# Reading a Nanobody Interface, One Mutation at a Time

The target is a bacterial WGR domain-containing protein, and the binder is a nanobody, a single antibody domain that binds mainly through three loops, CDR1 to CDR3. Structures and changes in binding alike are judged by a structure prediction model, not measured at the bench. Residues are numbered sequentially along each chain shown.

Target sequence: MRMWMVPPETMCRQHLLGEHVELHMFVGTIKKGRGIDGFLEQRILEPFAIEQRHEALVAEMTRRGYNHKSPLYSPALPLKLKQVTVDAKASLTKLLRRCPECSALHSKIEKQ

Starting binder sequence: EVQLVESGGGLVQAGGSLRLSCVASGITIEDDALAWYRQPPGNERDWVATIFEEMIFYADSVKGRFTVSRDNAKNTLYLQMNSLEPEDTATYYCWDIFNEIWGQGTLVTVSS

In silico complex, binder last:
């Protein structure tokens, strides 16, 4: 479970749809009052970016013609969590190293 | 009425196997993101696995031992658990992520 925070157009179908689902899982975890400290410590959750990230993923899903019917509304968050960010450069490097399909998409976009 | 009902829990010896079922009614699970969670005695619910479309993700602690599958004709989610360990003792829940609906759980006890 993680937020990648990389440009959605560089993500293969599995990573794109996967992060979309995982945003809903993060929201559900927060709504249930379950602990999120592990995700914050690993820098794989950016709580104040969840809604904006969801909209970015949905926009790319729509562009690809993927069906989407699941609005997301984040609960109120402690303001101290506003400082927590995901390192998008490090995330992109990890994504491209582990996923050949994402790497191929990224290469095509870089040549445009 | 929308509900998820887990079954198949019970007592099993270490090294054994169980297959859990989660039957959905009032919704069709084919287009949903579904997850298995477990709550060990005295602990919080832990993520086990997620399935959405062709994608399946597992927690590291269960990779290679647990398998998720879905039968859309039966509107049922499965969890095949092999090589069970006492640490797998928990109440297992299914969760419809997009609809935010939890099942009531089924208890798995793994004896040494």
């Amino acid at each position: 479970m993680r937020m990648w925070m990389v440009p959605p157009e560089t993500m293969c179908r599995q990573h794109l749809l996967g992060e979309h689902v995982e945003l809903h899982m993060f929201v559900g975890t927060i709504k249930k009052g379950r602990g999120i400290d592990g995700f914050l410590e690993q820098r794989i959750l950016e709580p104040f970016a969840i809604e904006q990230r969801h909209e970015a993923l949905v926009a790319e899903m729509t562009r690809r013609g993927y069906n989407h019917k699941s609005p997301l509304y984040s609960p109120a968050l402690p303001l101290k969590l506003k400082q927590v960010t995901v390192d998008a450069k490090a995330s992109l490097t990890k994504l491209l190293r582990r996923c050949p399909e994402c790497s191929a998409l990224h290469s095509k976009i870089e040549k445009q | 009425e929308v509900q998820l009902v887990e079954s198949g829990g019970g007592l099993v010896q270490a090294g054994g196997s169980l297959r859990l079922s989660c039957v959905a009614s009032g919704i069709t699970i084919e287009d949903d993101a579904l997850a298995w969670y477990r709550q060990p005695p005295g602990n919080e619910r832990d993520w086990v696995a997620t399935i959405f479309e062709e994608m399946i993700f597992y927690a590291d602690s269960v990779k290679g031992r647990f398998t998720v599958s879905r039968d859309n004709a039966k509107n049922t989610l499965y969890l095949q658990m092999n090589s069970l360990e006492p640490e797998d003792t928990a109440t297992y829940y299914c969760w419809d992520i997009f609809n935010e609906i939890w099942g009531q759980g089924t208890l798995v006890t793994v004896s040494s």

In the predicted complex, the nanobody sits mostly on target helices. CDR3 supplies a greasy center: the binder's Phe98 packs against target His20, Val21, His24 and Ser70, while Ile97 and Trp95 cover the ground around Met25. In CDR2, Glu53 and Glu54 both form salt bridges with target Arg13, Met55 packs on Gln14 and Leu17, Phe52 on Leu17 and Val21, and Phe57 on Gly18. Ala33 of CDR1 touches Val21, and Glu100 of CDR3 pairs with Lys31. Less comfortably, the binder's framework residue Arg45 lies near target Arg34, a like charge.

This design is the first template. Each mutant below is compared with the template of its moment.

## E54D and M55L

Problem: How would E54D and M55L, neighboring mutations in CDR2, together change the binder's engagement with the target?

Solution: They are predicted to strengthen it by a large margin, and both enter the template. Yet the contacts look the same: Asp54 keeps the salt bridge to target Arg13, and Leu55 still packs on Gln14 and Leu17. The contacts therefore don't explain the gain, and the pair can't be split into separate credits.

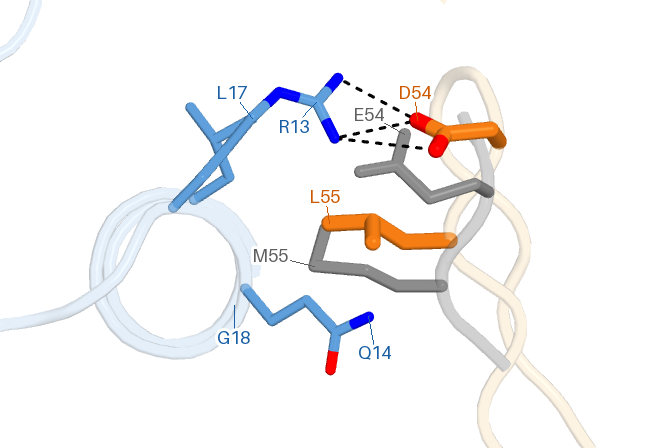
E54D and M55L near target Arg13, Gln14, Leu17 and Gly18, with the old side chains in gray, the new ones in orange and the target's residues in blue. Here and below, any dashes link polar atoms that lie close in one sampled model; only those that persist from model to model count as bonds in the text.

## F98L

Problem: Phe98 sits in CDR3. With F98L, is binding to the target tightened or loosened?

Solution: Loosened, and severely, by the model's estimate; the template keeps Phe98. That ring packs on target His20, Val21, His24 and Ser70, whereas the leucine mutant yields no arrangement the model trusts. Leucine is also nonpolar, so the likely shortfall is the size and aromatic character of the lost ring.

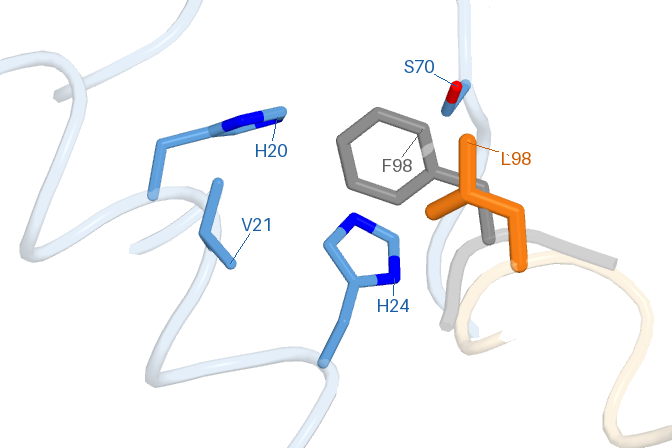
F98L beside target His20, Val21, His24 and Ser70.

## L34I and D54E

Problem: Rate L34I, in CDR1, combined with D54E, in CDR2, as a modification to the binder's binding.

Solution: Harmful, most likely, and strongly so; neither mutation is kept. Residue 34 has no steady target contact before or after. Asp54 holds target Arg13 through a salt bridge, but Glu54 has no steady partner in a pose that has shifted, and Phe98 loses its packing on Val21. Glutamate has the same charge, so its extra length may be the trouble, though L34I could contribute.

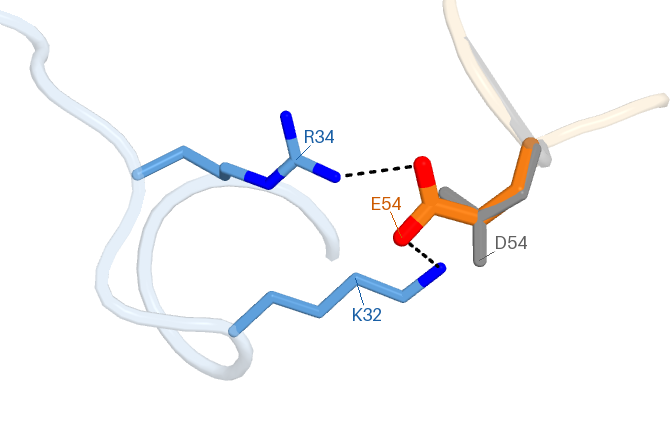
D54E near target Lys32 and Arg34, with the old binder laid onto the new pose.

## T50I and E53Q

Problem: Would a mutant with T50I and E53Q, both in CDR2, bind the target weaker than the template, or stronger?

Solution: Weaker, most likely, so the template is unchanged. Ile50 packs on target Met25, where Thr50 made only slight contact with Val21 and Met25. Meanwhile Gln53 keeps a hydrogen bond to Arg13 but gives up Glu53's salt bridge. Losing a charge that complements arginine is a plausible cost, but the two mutations aren't separated.

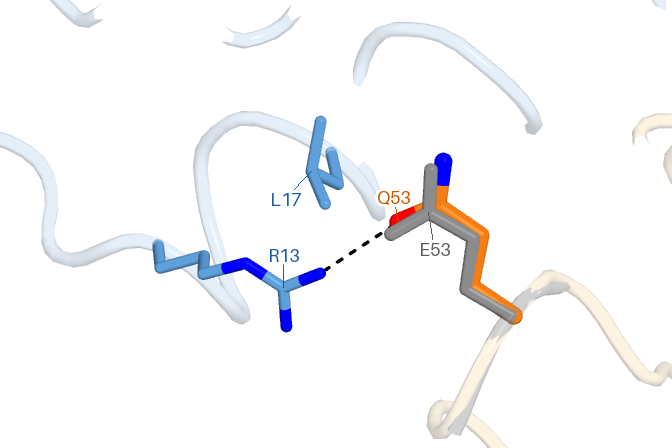
E53Q near target Arg13 and Leu17.

## A33Y and F98H

Problem: How would A33Y in CDR1 and F98H in CDR3 change engagement with the target?

Solution: They are expected to weaken it greatly, and the template stands. Ala33 packs on target Val21, and Phe98 on His20, Val21, His24 and Ser70; the mutant gives no reliable pose for either replacement. Histidine is aromatic but smaller and more polar than phenylalanine, which may suit this spot poorly. The bulk of Tyr33 could matter too.

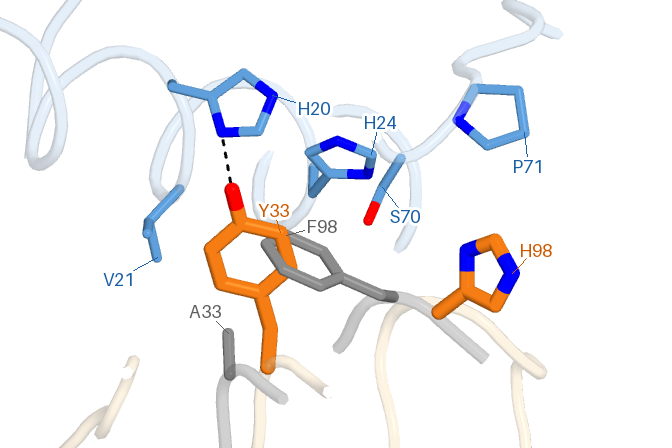
A33Y and F98H near target His20, Val21, His24, Ser70 and Pro71.

## L55K

Problem: With L55K, a single mutation in CDR2, is binding tightened or loosened?

Solution: Loosened, by a wide margin in the prediction, and Leu55 remains. Leu55 packs on target Gln14 and Leu17, but with lysine the model no longer settles on a dependable complex. A positive charge probably fits badly beside nonpolar Leu17 and near Arg13, which is itself positive.

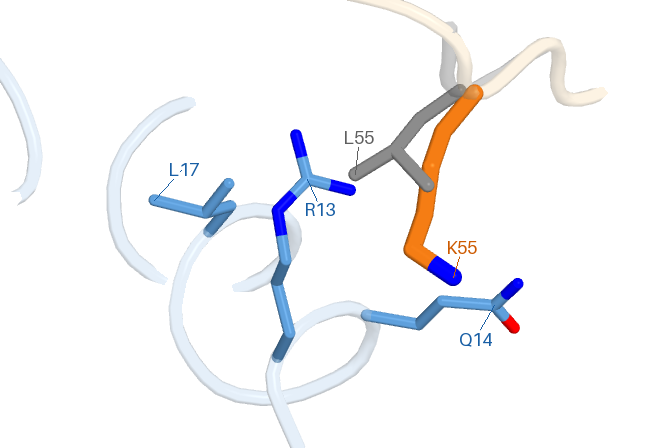
L55K near target Arg13, Gln14 and Leu17, with the mutant laid onto the earlier design's pose.

## F52Y

Problem: Rate F52Y, in CDR2, as a modification to the binder's binding.

Solution: Beneficial, most likely, and Tyr52 joins the template. Phe52 packs on target Leu17 and Val21. Tyr52 keeps both, adds packing on His20 and forms a hydrogen bond to it. Nearby, Thr50 and Ile97 gain packing on Val21 while Ala33 loses its own. An aromatic ring that also carries a polar group seems to suit this mixed surface.

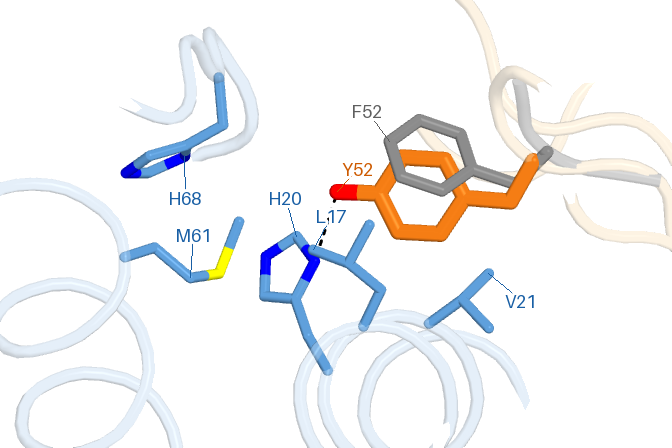
F52Y near target Leu17, His20, Val21, Met61 and His68.

## F57R and E100D

Problem: Would a mutant with F57R in CDR2 and E100D in CDR3 bind the target weaker than the template, or stronger?

Solution: Stronger, most likely, and both mutations are carried forward. Phe57 packs on target Gln14 and Gly18; Arg57 instead forms a salt bridge with Glu22. At the other site, Glu100's salt bridge with Lys31 gives way to slight contact between Asp100 and Gly28 and Lys31. Asp54 also gains packing on Arg13 and a hydrogen bond to Gln14, Ala33 regains Val21, and Trp47 loses Met25. Opposite charges make Arg57 the likelier source of the gain, but this pair doesn't prove it.

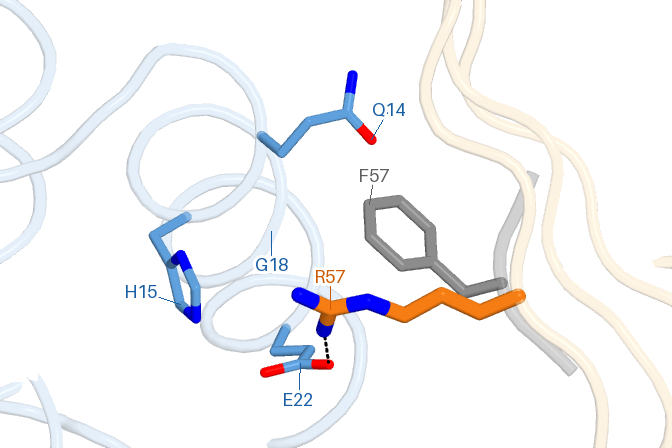
F57R near target Gln14, His15, Gly18 and Glu22.

## L34M and Y52F

Problem: How would L34M in CDR1 and Y52F in CDR2 change engagement with the target?

Solution: They are predicted to leave it about the same, so the template is retained. Met34, like Leu34, has no steady target contact. Phe52 still packs on target Leu17 and Val21 but loses both the packing and the hydrogen bond to His20. That bond may therefore matter less than it appears, unless L34M hides a cost.

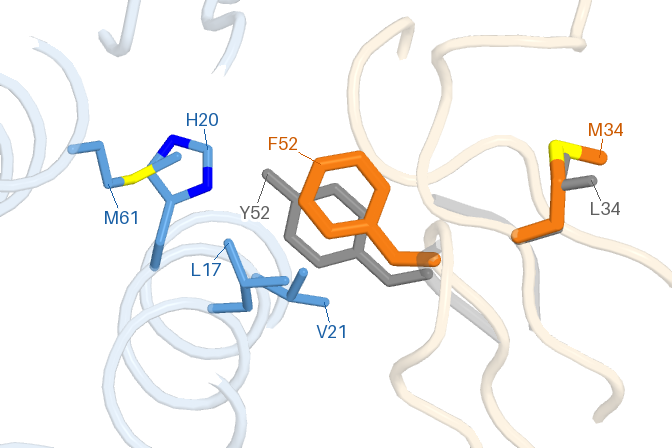
Y52F near target Leu17, His20, Val21 and Met61.

## F98L on the current template

Problem: With F98L placed in the current template, is binding tightened or loosened?

Solution: Loosened, again by a large predicted margin, and Phe98 stays. Here the leucine has a readable pose: it keeps target His24 and Ser70 but loses His20 and Val21. Ala33 also loses Val21, while Trp47, Glu53 and Trp102 gain packing on Met25, Leu17 and Lys32. Those gains don't appear to make up for the smaller, ringless side chain.

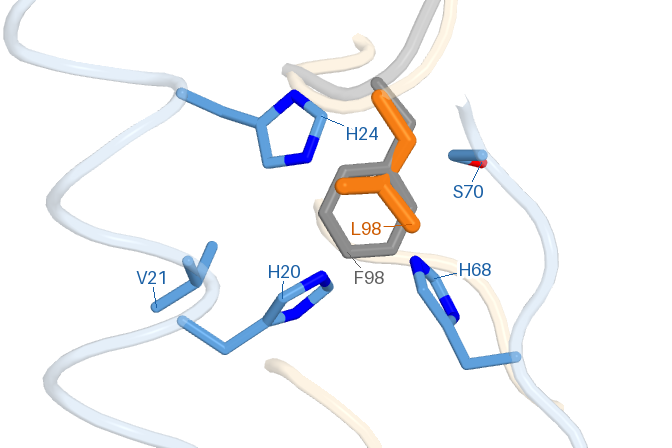
F98L near target His20, Val21, His24, His68 and Ser70.

## Y52F and F98M

Problem: Rate Y52F in CDR2 with F98M in CDR3 as a modification to the binder's binding.

Solution: Harmful, most likely, so neither is adopted. Phe52 gives up target His20 but packs on Leu17, Val21 and His68. Met98 keeps His20, Val21 and His24 and loses Ser70. Ile97 drops Val21, and Trp47 gains Met25. Methionine is long and nonpolar but not aromatic, which may be why it falls short, though Y52F is present as well.

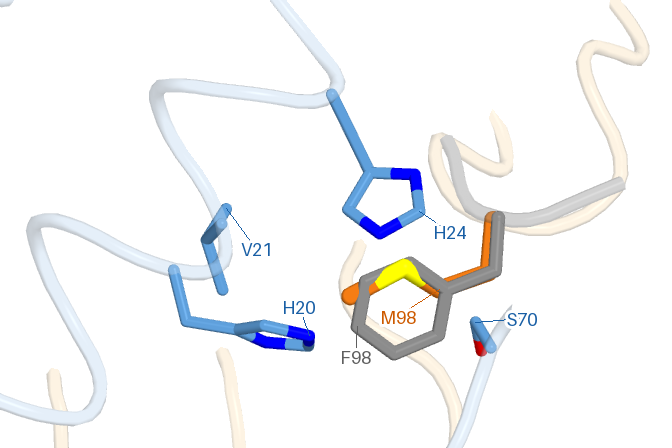
F98M near target His20, Val21, His24 and Ser70.

## E53L and I97L

Problem: Would a mutant with E53L in CDR2 and I97L in CDR3 bind the target weaker than the template, or stronger?

Solution: Weaker, most likely; the template holds. Leu53 trades the salt bridge with target Arg13 for packing on Leu17. Leu97 keeps Ile97's contacts with Val21, His24 and Met25, but Phe98 loses Val21 and Trp47 gains Met25. The missing negative charge opposite Arg13 is a reasonable suspect, not a proven one.

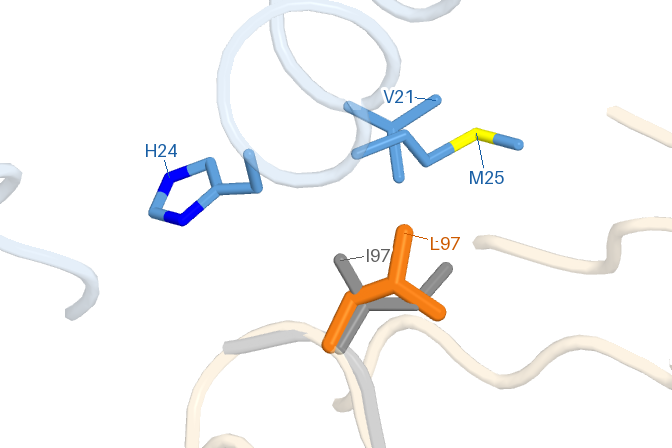
I97L near target Val21, His24 and Met25.

## A33F and E53Q

Problem: How would A33F in CDR1 and E53Q in CDR2 change engagement with the target?

Solution: They are predicted to weaken it sharply, and both are set aside. Ala33 packs on target Val21 and Glu53 pairs with Arg13, but the mutant offers no pose firm enough to interpret. A large ring replacing tiny Ala33 may simply not fit, with the lost charge at 53 a possible second cost.

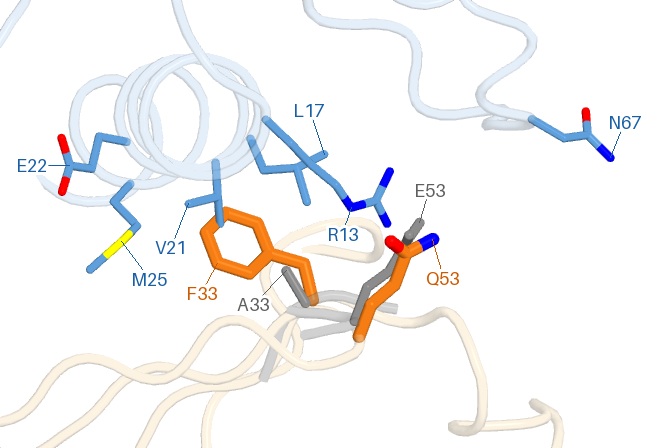
A33F and E53Q near target Arg13, Leu17, Val21, Glu22, Met25 and Asn67, with the mutant laid onto the earlier design's pose.

## D54E and I97D

Problem: With D54E in CDR2 and I97D in CDR3, is binding tightened or loosened?

Solution: Loosened, and heavily, in the model's view; the template is untouched. Asp54 packs on and pairs with target Arg13 and hydrogen-bonds to Gln14, while Ile97 packs on Val21, His24 and Met25. Neither replacement has a trustworthy position. A charged aspartate is probably ill suited to the greasy surface at Val21 and Met25, but D54E may share the blame.

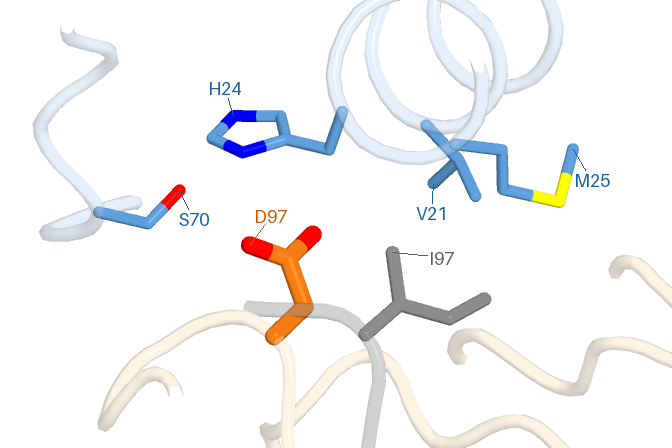
I97D near target Val21, His24, Met25 and Ser70.

## Y52H

Problem: Rate Y52H, in CDR2, as a modification to the binder's binding.

Solution: Neutral, most likely, so Tyr52 stays in the template. His52 packs only on target Val21, losing Leu17 and both the packing and the hydrogen bond to His20, and Ile97 lets go of Val21. So many lost contacts would suggest a penalty, and the contacts don't explain why none is predicted.

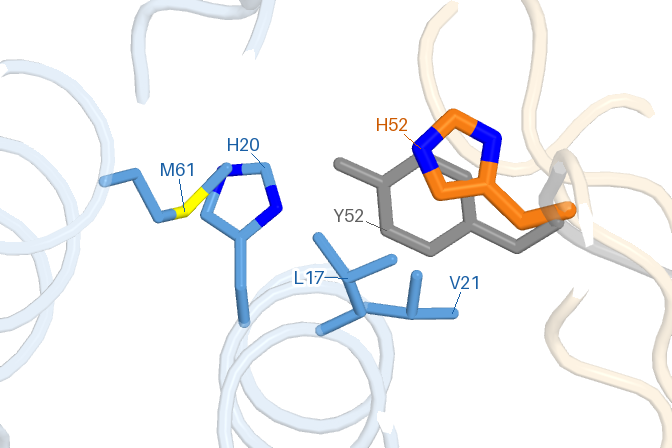
Y52H near target Leu17, His20, Val21 and Met61.

## F98T

Problem: Would the F98T mutant, changed in CDR3, bind the target weaker than the template, or stronger?

Solution: Much weaker, most likely, and Phe98 is kept. Thr98 only grazes target Lys69 and Ser70, having lost His20, Val21 and His24. The pose shifts, and Leu55 no longer packs on Leu17. Threonine is small and partly polar, probably too little to fill the place of a large aromatic ring.

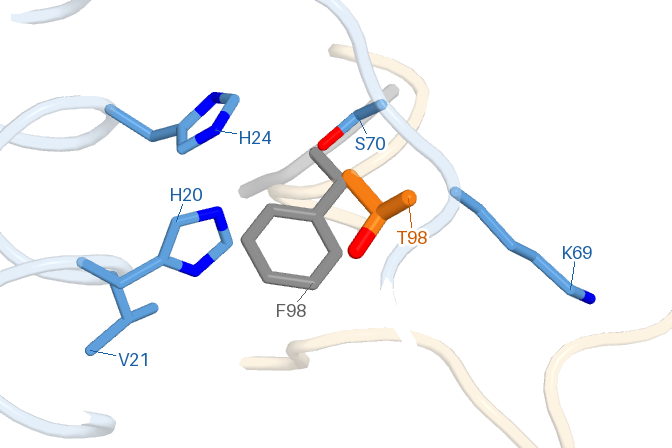
F98T near target His20, Val21, His24, Lys69 and Ser70.

## The final design

The best design is the template that emerged from F57R and E100D. It carries F52Y, E54D, M55L, F57R and E100D, and is predicted to bind far better than the starting nanobody.

Final binder sequence: EVQLVESGGGLVQAGGSLRLSCVASGITIEDDALAWYRQPPGNERDWVATIYEDLIRYADSVKGRFTVSRDNAKNTLYLQMNSLEPEDTATYYCWDIFNDIWGQGTLVTVSS

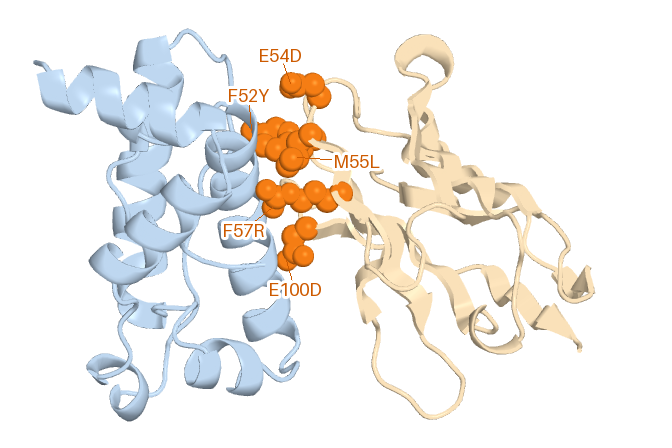
The whole final complex, with the target in pale blue, the binder in pale orange and the side chains that differ from the start as orange spheres.

## What this target wants from a binder

The predictions favor a large, nonpolar aromatic side chain at binder position 98, set against target His20, Val21, His24 and Ser70. Leucine alone and threonine alone both cost a great deal there, and histidine and methionine also fared poorly, though in company with other mutations.

Around that center, position 55 favors a nonpolar side chain against Leu17 and Gln14, and lysine is one to avoid. Position 97 probably wants the same character against Val21, His24 and Met25; aspartate appeared only in a poor pair.

Target Arg13 seems to call for negative charge. Glu53 is worth keeping, since glutamine and leucine appeared only in weaker mutants, and aspartate looks preferable to glutamate at 54, although no mutant tests either position alone. Arginine at 57, opposite Glu22, is promising with the same caution, because it arrived with E100D.

Position 52 is more forgiving. Tyrosine improved on phenylalanine at first, yet histidine later matched it, as did phenylalanine alongside L34M. At position 33, small alanine is the safer choice, as both mutants with a bulky ring there did badly, each alongside another mutation.